Researcher: The target is a DUF3310 domain-containing protein from Lactobacillaceae, possibly one domain of it: MKVKLDAVLEALTFASDDGSYYYNTKTGEIQYASSEFDGDLEYEELDENPDQYIELPGPFDIDDYSIMRDFINSLPAGDQQTDLANSIRGRGAFRSFRATLDRFGITDKWYTFKDDAYRQIAIDWCNDNHIEYEE

The starting minibinder is: SSSSSESKKTNRRFIAFLKYARREFKKYGEDEEEALDYLEDRLEDAVRRFLKLPKNSDLMQKQKHVVVNELRSNEEFIDAIEEIIDEVKQ

The two are predicted to dock like this:
């Protein structure tokens, strides 16, 4: 039984405070439970079958600032690295980071790096929970 | 399962995220810069990743118009989110 990594990545991307994503160990599917929105997993089912479901990481489990720092450190020493490092110091860090990427024309390089980092988080979560996965 | 079935699940989950983001933009005042900065980044990332799916290429053109760095106010983000929700539900 294998989960598709793209499904894990999607769940990490759409995670919010209003619900949680769960891996169903019987079906191999990712399901969504929410009190606010329509999902495909009822809380009664989760309560009755707690050992069947493994919760995916939520937004507070992912440190986007760490990913930004890793990207910055992956760049050669120079103006791009220096200015991006300064951009995440202080208020409005995400806006400043995006504006700086655009000024240097490397936004697509960042998106590739971030997607790879999120995919690795998905892989690590699978391995930590003994879940087989496929690309 | 068919790609249509998985596409409907993805759309439902994206709409759930969009409704969350809309509520959060209504909740924060314009002076809550750190919360809004994070929320804008989450929204951009969710839209970007949703639109990378091949089946969503037509939405890509519309989304570039409404989620590009040109949005300035919570009301503009709320309006853009509502437009995206309507397009995904069609």
């Amino acid at each position: 039984m294998k989960v598709k990594l793209d499904a894990v990545l999607e769940a990490l991307t759409f995670a919010s405070d209003d619900g949680s994503y769960y891996y169903n160990t019987k079906t191999g599917e990712i399901q969504y439970a929410s009190s606010e929105f329509d999902g495909d997993l009822e809380y009664e089912e989760l309560d009755e079958n707690p050992d069947q479901y493994i919760e995916l990481p939520g937004p507070f489990d992912i440190d986007d600032y760490s990913i930004m720092r890793d990207f910055i450190n992956s760049l050669p020493a120079g103006d791009q690295q220096t200015d991006l490092a300064n951009s995440i110091r202080g208020r409005g860090a995400f806006r400043s980071f995006r504006a700086t990427l655009d000024r240097f024309g490397i936004t697509d390089k960042w998106y590739t790096f971030k997607d790879d980092a999120y995919r690795q988080i998905a892989i690590d979560w699978c391995n930590d929970n003994h879940i087989e996965y496929e690309e | 399962s068919s790609s249509s079935s998985e596409s409907k699940k993805t759309n439902r989950r994206f709409i759930a995220f969009l409704k969350y983001a809309r509520r959060e933009f209504k909740k924060y005042g314009e002076d809550e810069e750190e919360a809004l900065d994070y929320l804008e980044d989450r929204l951009e990332d969710a839209v970007r990743r949703f639109l990378k799916l091949p089946k969503n290429s037509d939405l890509m053109q519309k989304q570039k118009h409404v989620v590009v760095n040109e949005l300035r106010s919570n009301e503009e983000f709320i309006d853009a989110i509502e437009e995206i929700i309507d397009e995904v539900k069609q």

Modeller: All structures and outcomes here are computed, and none has been confirmed by experiment.

Researcher: Is binding impaired by serine in place of the binder's Thr10 and leucine in place of its Arg13?

Modeller: Yes, it is predicted to be badly impaired. Ser10 keeps the hydrogen bond to target Glu10 but loses threonine's packing. Leu13, in the first helix, lies against target Tyr21 and Tyr32, but cannot reproduce arginine's salt bridge to target Asp40 or its hydrogen bond to the Ile30 backbone. Those polar losses may matter, though the changes are not separated.

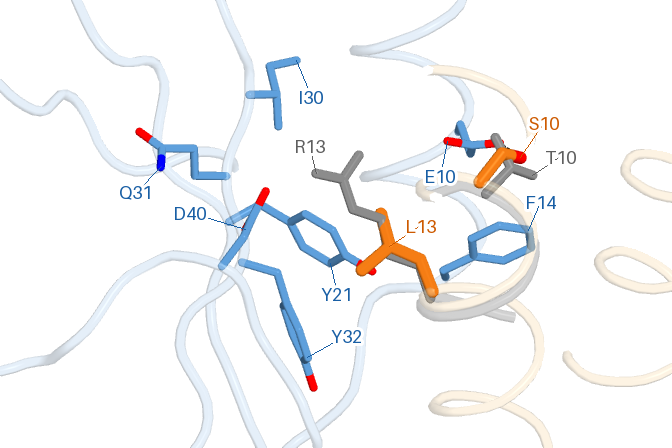
Leucine in place of Arg13 and serine in place of Thr10 near target Glu10, Tyr21 and Asp40, with old side chains gray, new ones orange and target residues blue. The close-ups each come from a single predicted structure, whose polar contacts are dashed; the text counts only contacts that most of the models share.

Researcher: I only want mutants that improve binding. Does one with glutamine in place of Arg13, asparagine in place of Arg42 and glutamine in place of Ala46 qualify?

Modeller: It doesn't; predicted binding falls sharply. In the incumbent, the best design so far, Arg42 hydrogen-bonds from the second helix to the backbone of target Thr13 and Ala15, while Ala46 sits against target Phe14. Shortening two arginines could remove anchors, but the mutant cannot be placed reliably, so its contacts are unknown.

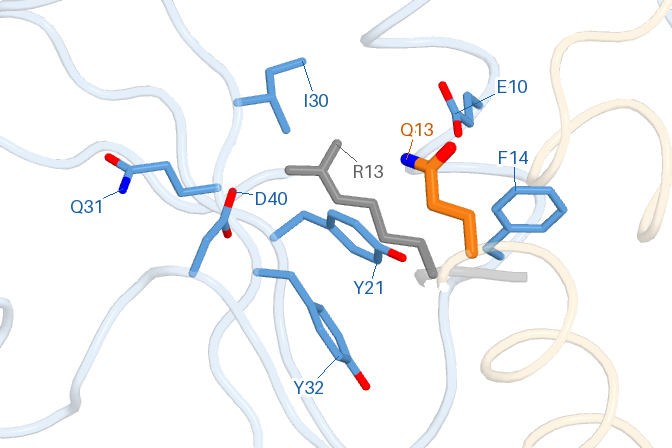
Glutamine in place of Arg13, overlaid on the incumbent's pose near target Tyr21, Ile30 and Asp40.

Researcher: With tyrosine in place of Arg13 and valine in place of Tyr20, does binding go down?

Modeller: Yes, it goes down in the prediction. Tyr13 packs against target Phe14, Tyr21 and Tyr32 and hydrogen-bonds to Ile30 and Asp40, while Val20 still touches target Ser16 and Phe37. A neutral hydrogen bond to Asp40 may be a poor substitute for a salt bridge.

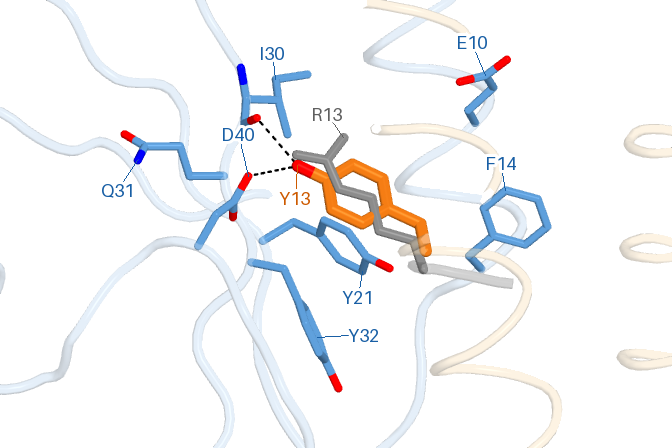
Tyrosine in place of Arg13 among target Phe14, Tyr21, Tyr32 and Asp40.

Researcher: Could glycine in place of Leu36, phenylalanine in place of Tyr38 and leucine in place of Arg42 cost the binder some grip?

Modeller: Yes, the predicted grip loosens greatly, and no dependable binding arrangement emerges. Leu36 only grazes target Arg95, but glycine tends to destabilize helices. Tyr38 rests on target Phe94, and leucine's side chain cannot supply Arg42's hydrogen bonds. Any of the changes could contribute.

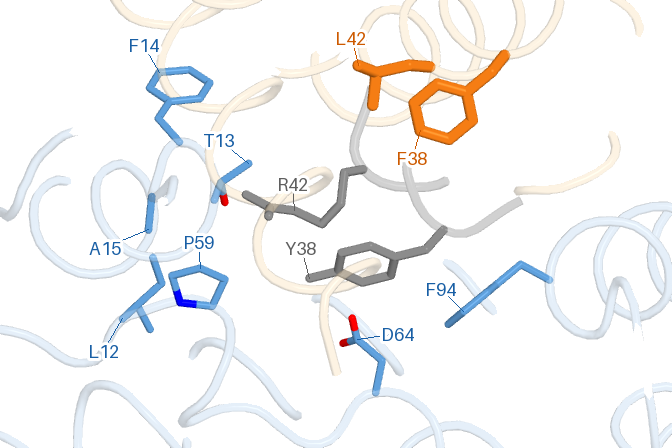
Leucine in place of Arg42 and phenylalanine in place of Tyr38, overlaid on the incumbent's pose near target Thr13, Ala15 and Phe94.

Researcher: Does it bind better with glutamine in place of Ser1 and leucine in place of Glu87?

Modeller: Yes, better by prediction, so this mutant becomes the incumbent. Neither original residue has a lasting target contact. Gln1 just brushes target Glu29, and Leu87, in the fourth helix, makes no steady contact either. Elsewhere, binder Lys9 gains a salt bridge to target Asp40, while binder Arg48 and Lys52 lose theirs to Asp115. The contacts don't clearly explain the gain.

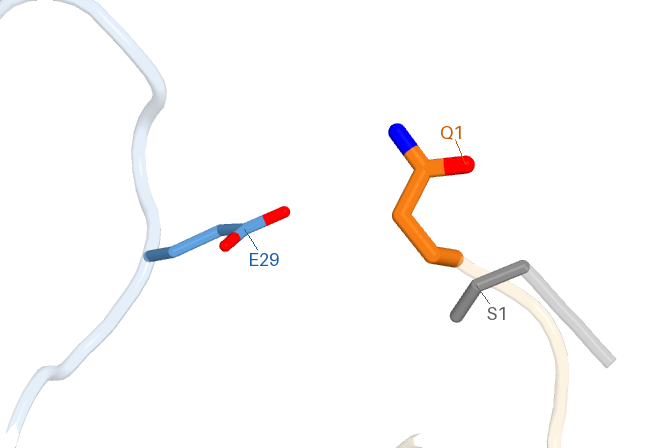
Glutamine in place of Ser1 beside target Glu29.

Researcher: What is the expected outcome of arginine in place of Gln1 and valine in place of Glu44?

Modeller: Probably much weaker binding. Glu44 forms a salt bridge with target Arg98 and a hydrogen bond with Tyr111. Valine can do neither, hardly reaches Tyr111 and is less suited to a helix. Since Arg1 has no stable contact and replaces only a faint one, position 44 is the likelier cause.

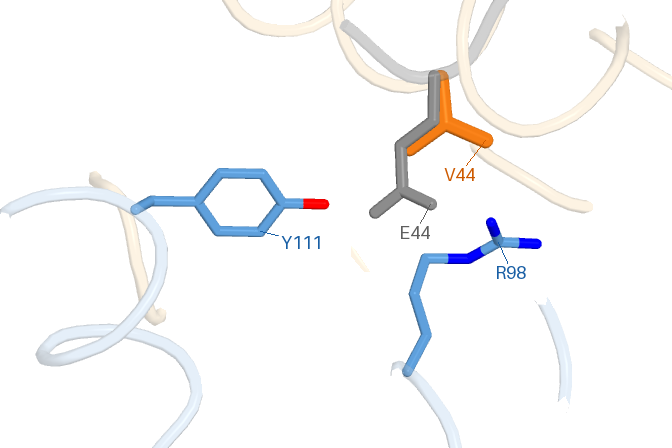
Valine in place of Glu44 near target Arg98 and Tyr111.

Researcher: Is binding impaired by tryptophan in place of Glu40 and leucine in place of Glu44?

Modeller: Yes, the model has it impaired. Trp40 gives up a salt bridge to target Arg95 and scarcely meets Arg98. Leu44 packs against Arg98 but loses the charge pairing and the Tyr111 hydrogen bond. This positively charged target helix appears to prefer acidic partners to hydrophobic ones.

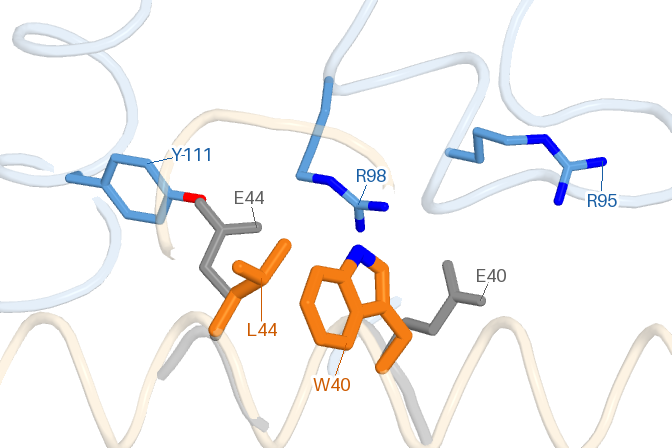
Leucine in place of Glu44 and tryptophan in place of Glu40 facing target Arg95, Arg98 and Tyr111.

Researcher: Would serine in place of Asp37 with arginine in place of Phe50 qualify as an improvement?

Modeller: It wouldn't; computed binding drops. Asp37 hydrogen-bonds to the backbone of target Ala93, Phe94 and Arg95, at the start of a helix. Ser37 stays against Gly92 and Arg95 but makes none of those bonds here. Arg50 packs against target Phe14, which Phe50 only skims, yet brings charge to a hydrophobic spot. Either change could be responsible.

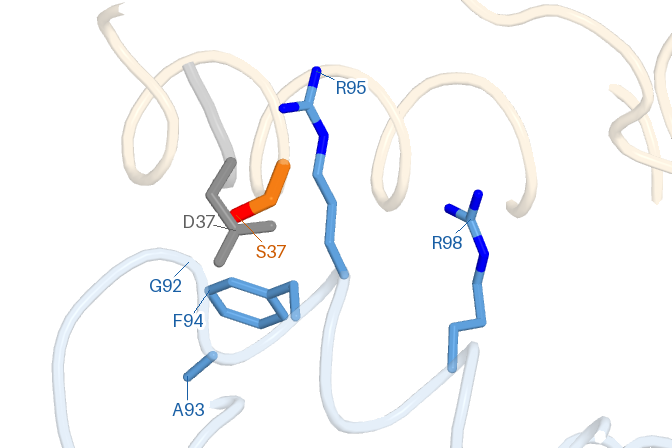
Serine in place of Asp37 beside target Gly92, Ala93, Phe94 and Arg95.

Researcher: After putting lysine in place of Arg13, arginine in place of Glu40 and phenylalanine in place of Ala46, does binding decline?

Modeller: Yes, the predicted decline is steep. Lys13 keeps its charge and the bond to target Ile30, but lacks the salt bridges Arg13 makes in the incumbent to target Glu10 and Asp40, perhaps because its tip is smaller. Arg40 turns attraction to target Arg95 into likely repulsion. Phe46 touches target Phe14, as alanine does.

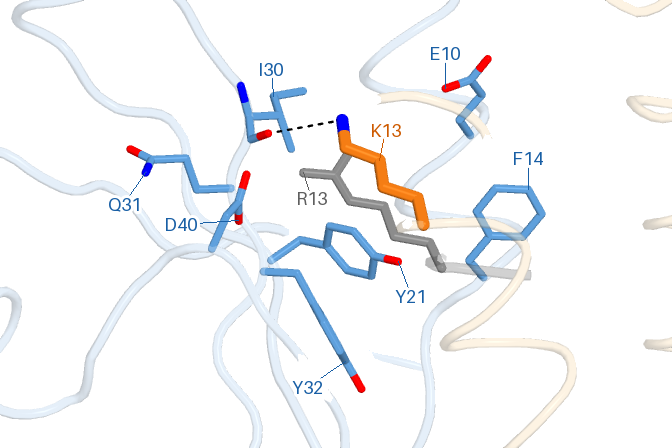
Lysine in place of Arg13 near target Glu10, Ile30 and Asp40.

Researcher: Could glutamate in place of Lys9, valine in place of Phe14 and alanine in place of Arg49 loosen the grip?

Modeller: Yes, it is expected to loosen severely. The mutant's placement is uncertain, so I can only reason from the incumbent. There, Lys9 pairs with target Glu29 and Asp40, which should repel glutamate. Binder Phe14 meets the target's own Phe14, and Arg49 pairs with target Asp6 while covering Leu9, Glu10 and Thr13. Smaller side chains probably leave that helix poorly covered.

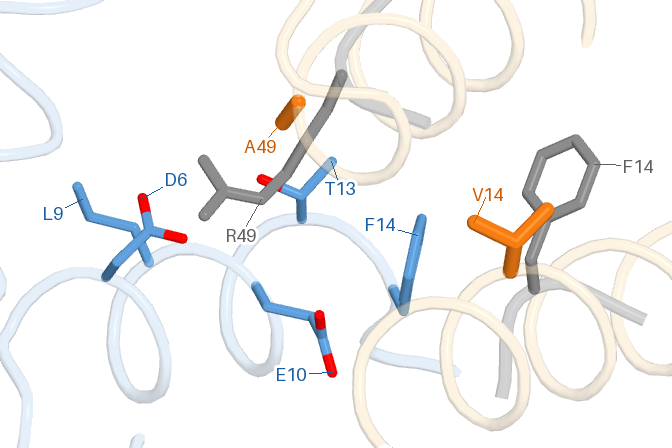
Alanine in place of Arg49 and valine in place of Phe14, overlaid on the incumbent's pose near target Asp6, Leu9, Thr13 and Phe14.

Researcher: Is binding better with threonine in place of Gln1 and histidine in place of Arg42?

Modeller: No, it is modelled as far worse. Neither new residue holds a contact with the target. Position 1 loses little, but position 42 loses its hydrogen bonds to the backbone of target Thr13 and Ala15. As with asparagine and leucine there, histidine probably lacks the necessary reach.

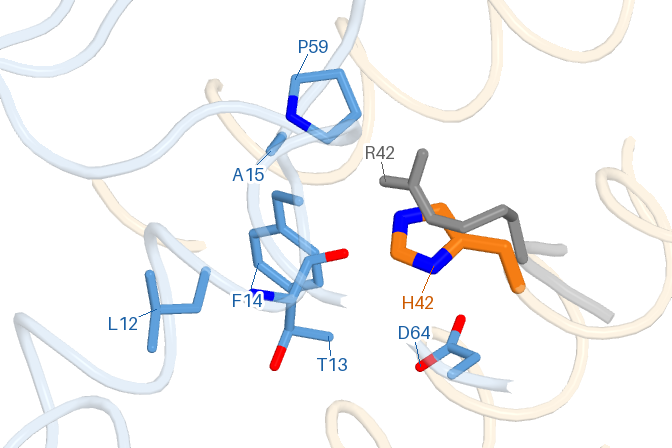
Histidine in place of Arg42 near target Thr13 and Ala15.

Researcher: What should I expect from leucine in place of Arg13 and serine in place of Phe14?

Modeller: Probably greatly diminished binding, with no trustworthy model of the complex. Leucine cannot make Arg13's salt bridges, and serine removes the binder's ring that meets target Phe14. The first helix presumably loses both a polar and a hydrophobic anchor.

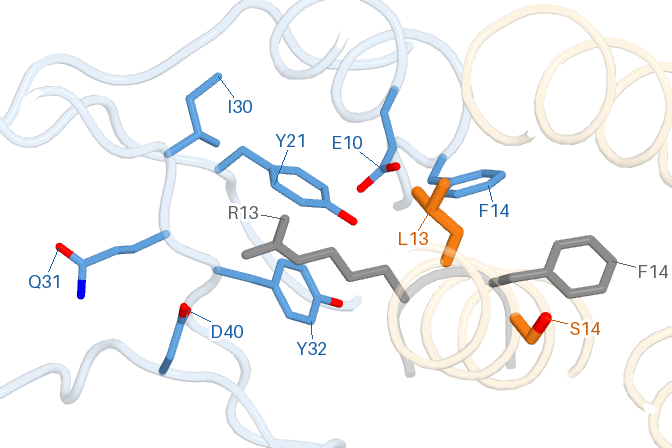
Leucine in place of Arg13 and serine in place of Phe14, overlaid on the incumbent's pose near target Glu10, Phe14 and Asp40.

Researcher: Is binding impaired by serine in place of Ala46 and phenylalanine in place of Arg48?

Modeller: Yes, impaired, according to the prediction. Ser46 still touches target Phe14, and Phe48 lies against target Tyr111 as arginine does, so these contacts explain little. A hydroxyl may suit the aromatic neighbour poorly, and phenylalanine cannot pair with nearby target Asp115, as Arg48 does in several designs.

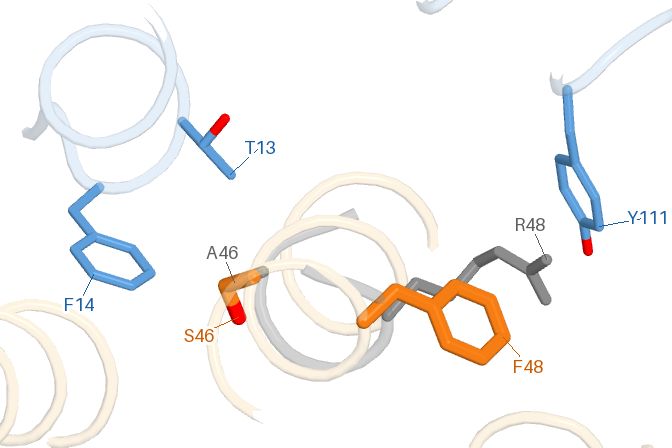
Serine in place of Ala46 and phenylalanine in place of Arg48 near target Thr13, Phe14 and Tyr111.

Researcher: Do aspartate in place of Glu33 and phenylalanine in place of Asp37 count as an improvement?

Modeller: They don't; predicted binding is about flat, and the incumbent stays. The shorter Asp33 loses a salt bridge to target Arg95. Phe37 packs against target Gly92 and Arg95 without the backbone hydrogen bonds. Gains elsewhere, including binder Arg48 pairing with target Asp115, may compensate.

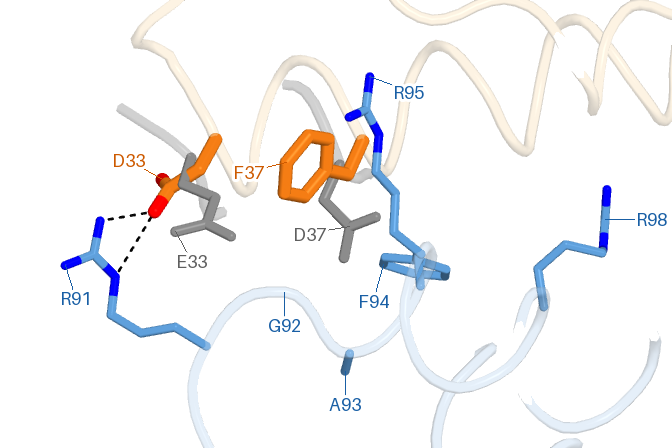
Phenylalanine in place of Asp37 and aspartate in place of Glu33 near target Arg91, Gly92 and Arg95.

Researcher: With histidine in place of Tyr20, methionine in place of Asp37 and glutamine in place of Asp41, does binding go down?

Modeller: No, it stays roughly level in the model. His20 adds a hydrogen bond to target Asp18, while Met37 keeps only packing against target Phe94. Gln41 trades a salt bridge to target Lys114 for a hydrogen bond, but removes a negative charge close to target Asp64. These effects may cancel.

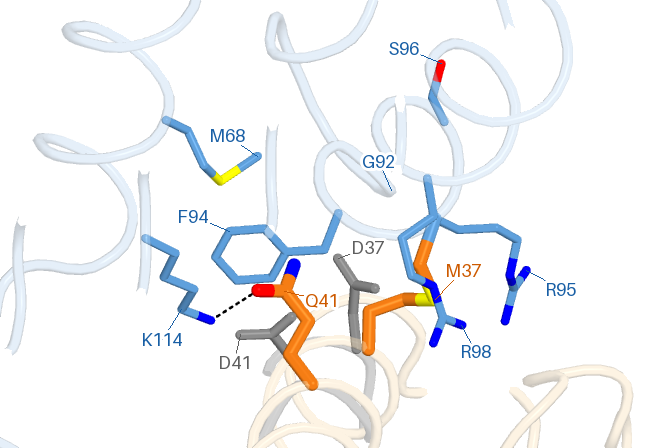
Methionine in place of Asp37 and glutamine in place of Asp41 near target Phe94, Arg95 and Lys114.

Researcher: Could aspartate in place of Glu34, serine in place of Asp37 and phenylalanine in place of Arg49 cost some grip?

Modeller: No, the predicted grip tightens, and all three changes enter the incumbent. Asp34 hydrogen-bonds to the backbone of target Gly92, where Glu34 merely grazes Arg91. Ser37 keeps one backbone bond, to target Phe94. Phe49 gives up arginine's bonds to target Asp6 but spreads across Leu9, Glu10, Thr13 and now Phe14, a largely hydrophobic surface that plausibly suits a ring. Ser37 also appears in a weaker mutant, and no single change can take the credit.

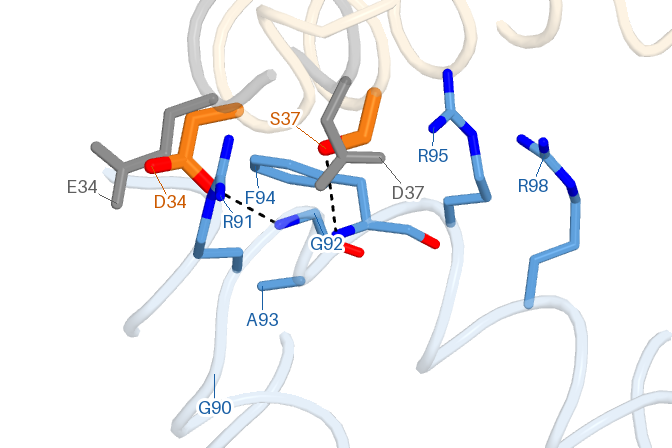
Serine in place of Asp37 and aspartate in place of Glu34 beside target Arg91, Gly92 and Phe94.

Researcher: Does it bind better with asparagine in place of Tyr20 and methionine in place of Lys52?

Modeller: No, the prediction is about the same, so neither change is kept. Asn20 preserves packing against target Ser16 and Asp18 and adds hydrogen bonds to Asp17 and Asp18 in that loop. Met52 loses the salt bridge to target Asp115, possibly offsetting them.

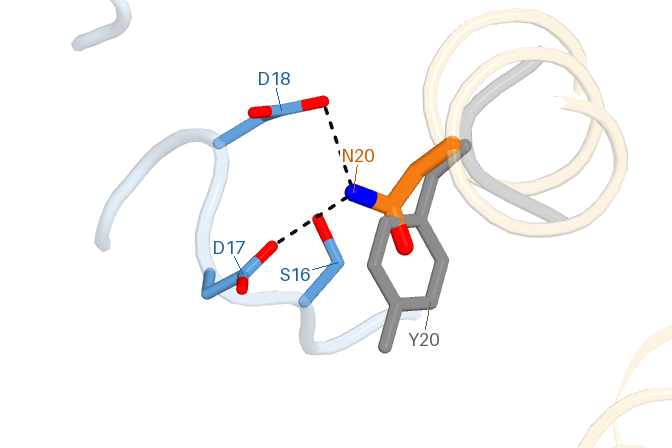
Asparagine in place of Tyr20 beside target Ser16, Asp17 and Asp18.

Researcher: Which design is best overall?

Modeller: The one carrying Gln1, Asp34, Ser37, Phe49 and Leu87. Its interface is confidently modelled, and it is predicted to bind better than the starting design: QSSSSESKKTNRRFIAFLKYARREFKKYGEDEEDALSYLEDRLEDAVRFFLKLPKNSDLMQKQKHVVVNELRSNEEFIDAIEEIIDLVKQ

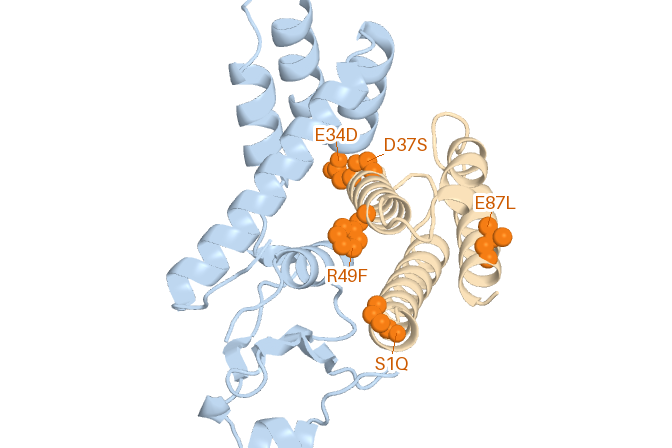
The final complex, with the target pale blue, the binder pale orange and side chains that differ from the start as orange spheres.

Researcher: What does this target want from a binder?

Modeller: The predictions favor hydrophobic cover around target Phe14, from binder Phe14, Phe17, Ala46 and Phe49, bordered by matched charges. Binder Lys9 and Arg13 serve the target's acidic Glu10, Glu29 and Asp40, while Arg42 reaches the backbone of target Thr13 and Ala15. Every mutant replacing Arg13 or Arg42 fares worse, though always alongside other changes.

Along the second helix, the predictions favor acids at binder positions 40, 44 and 45, facing target Arg95, Tyr111 and Lys114, with Arg48 facing Asp115. Short polar residues at 34 and 37 suit the backbone around target Gly92 and Phe94, although 37 appears tolerant, as does 20. They argue against shortening the anchoring arginines at 13 and 42, shrinking binder Phe14, reversing the charge at 9 or 40, and making 44 hydrophobic.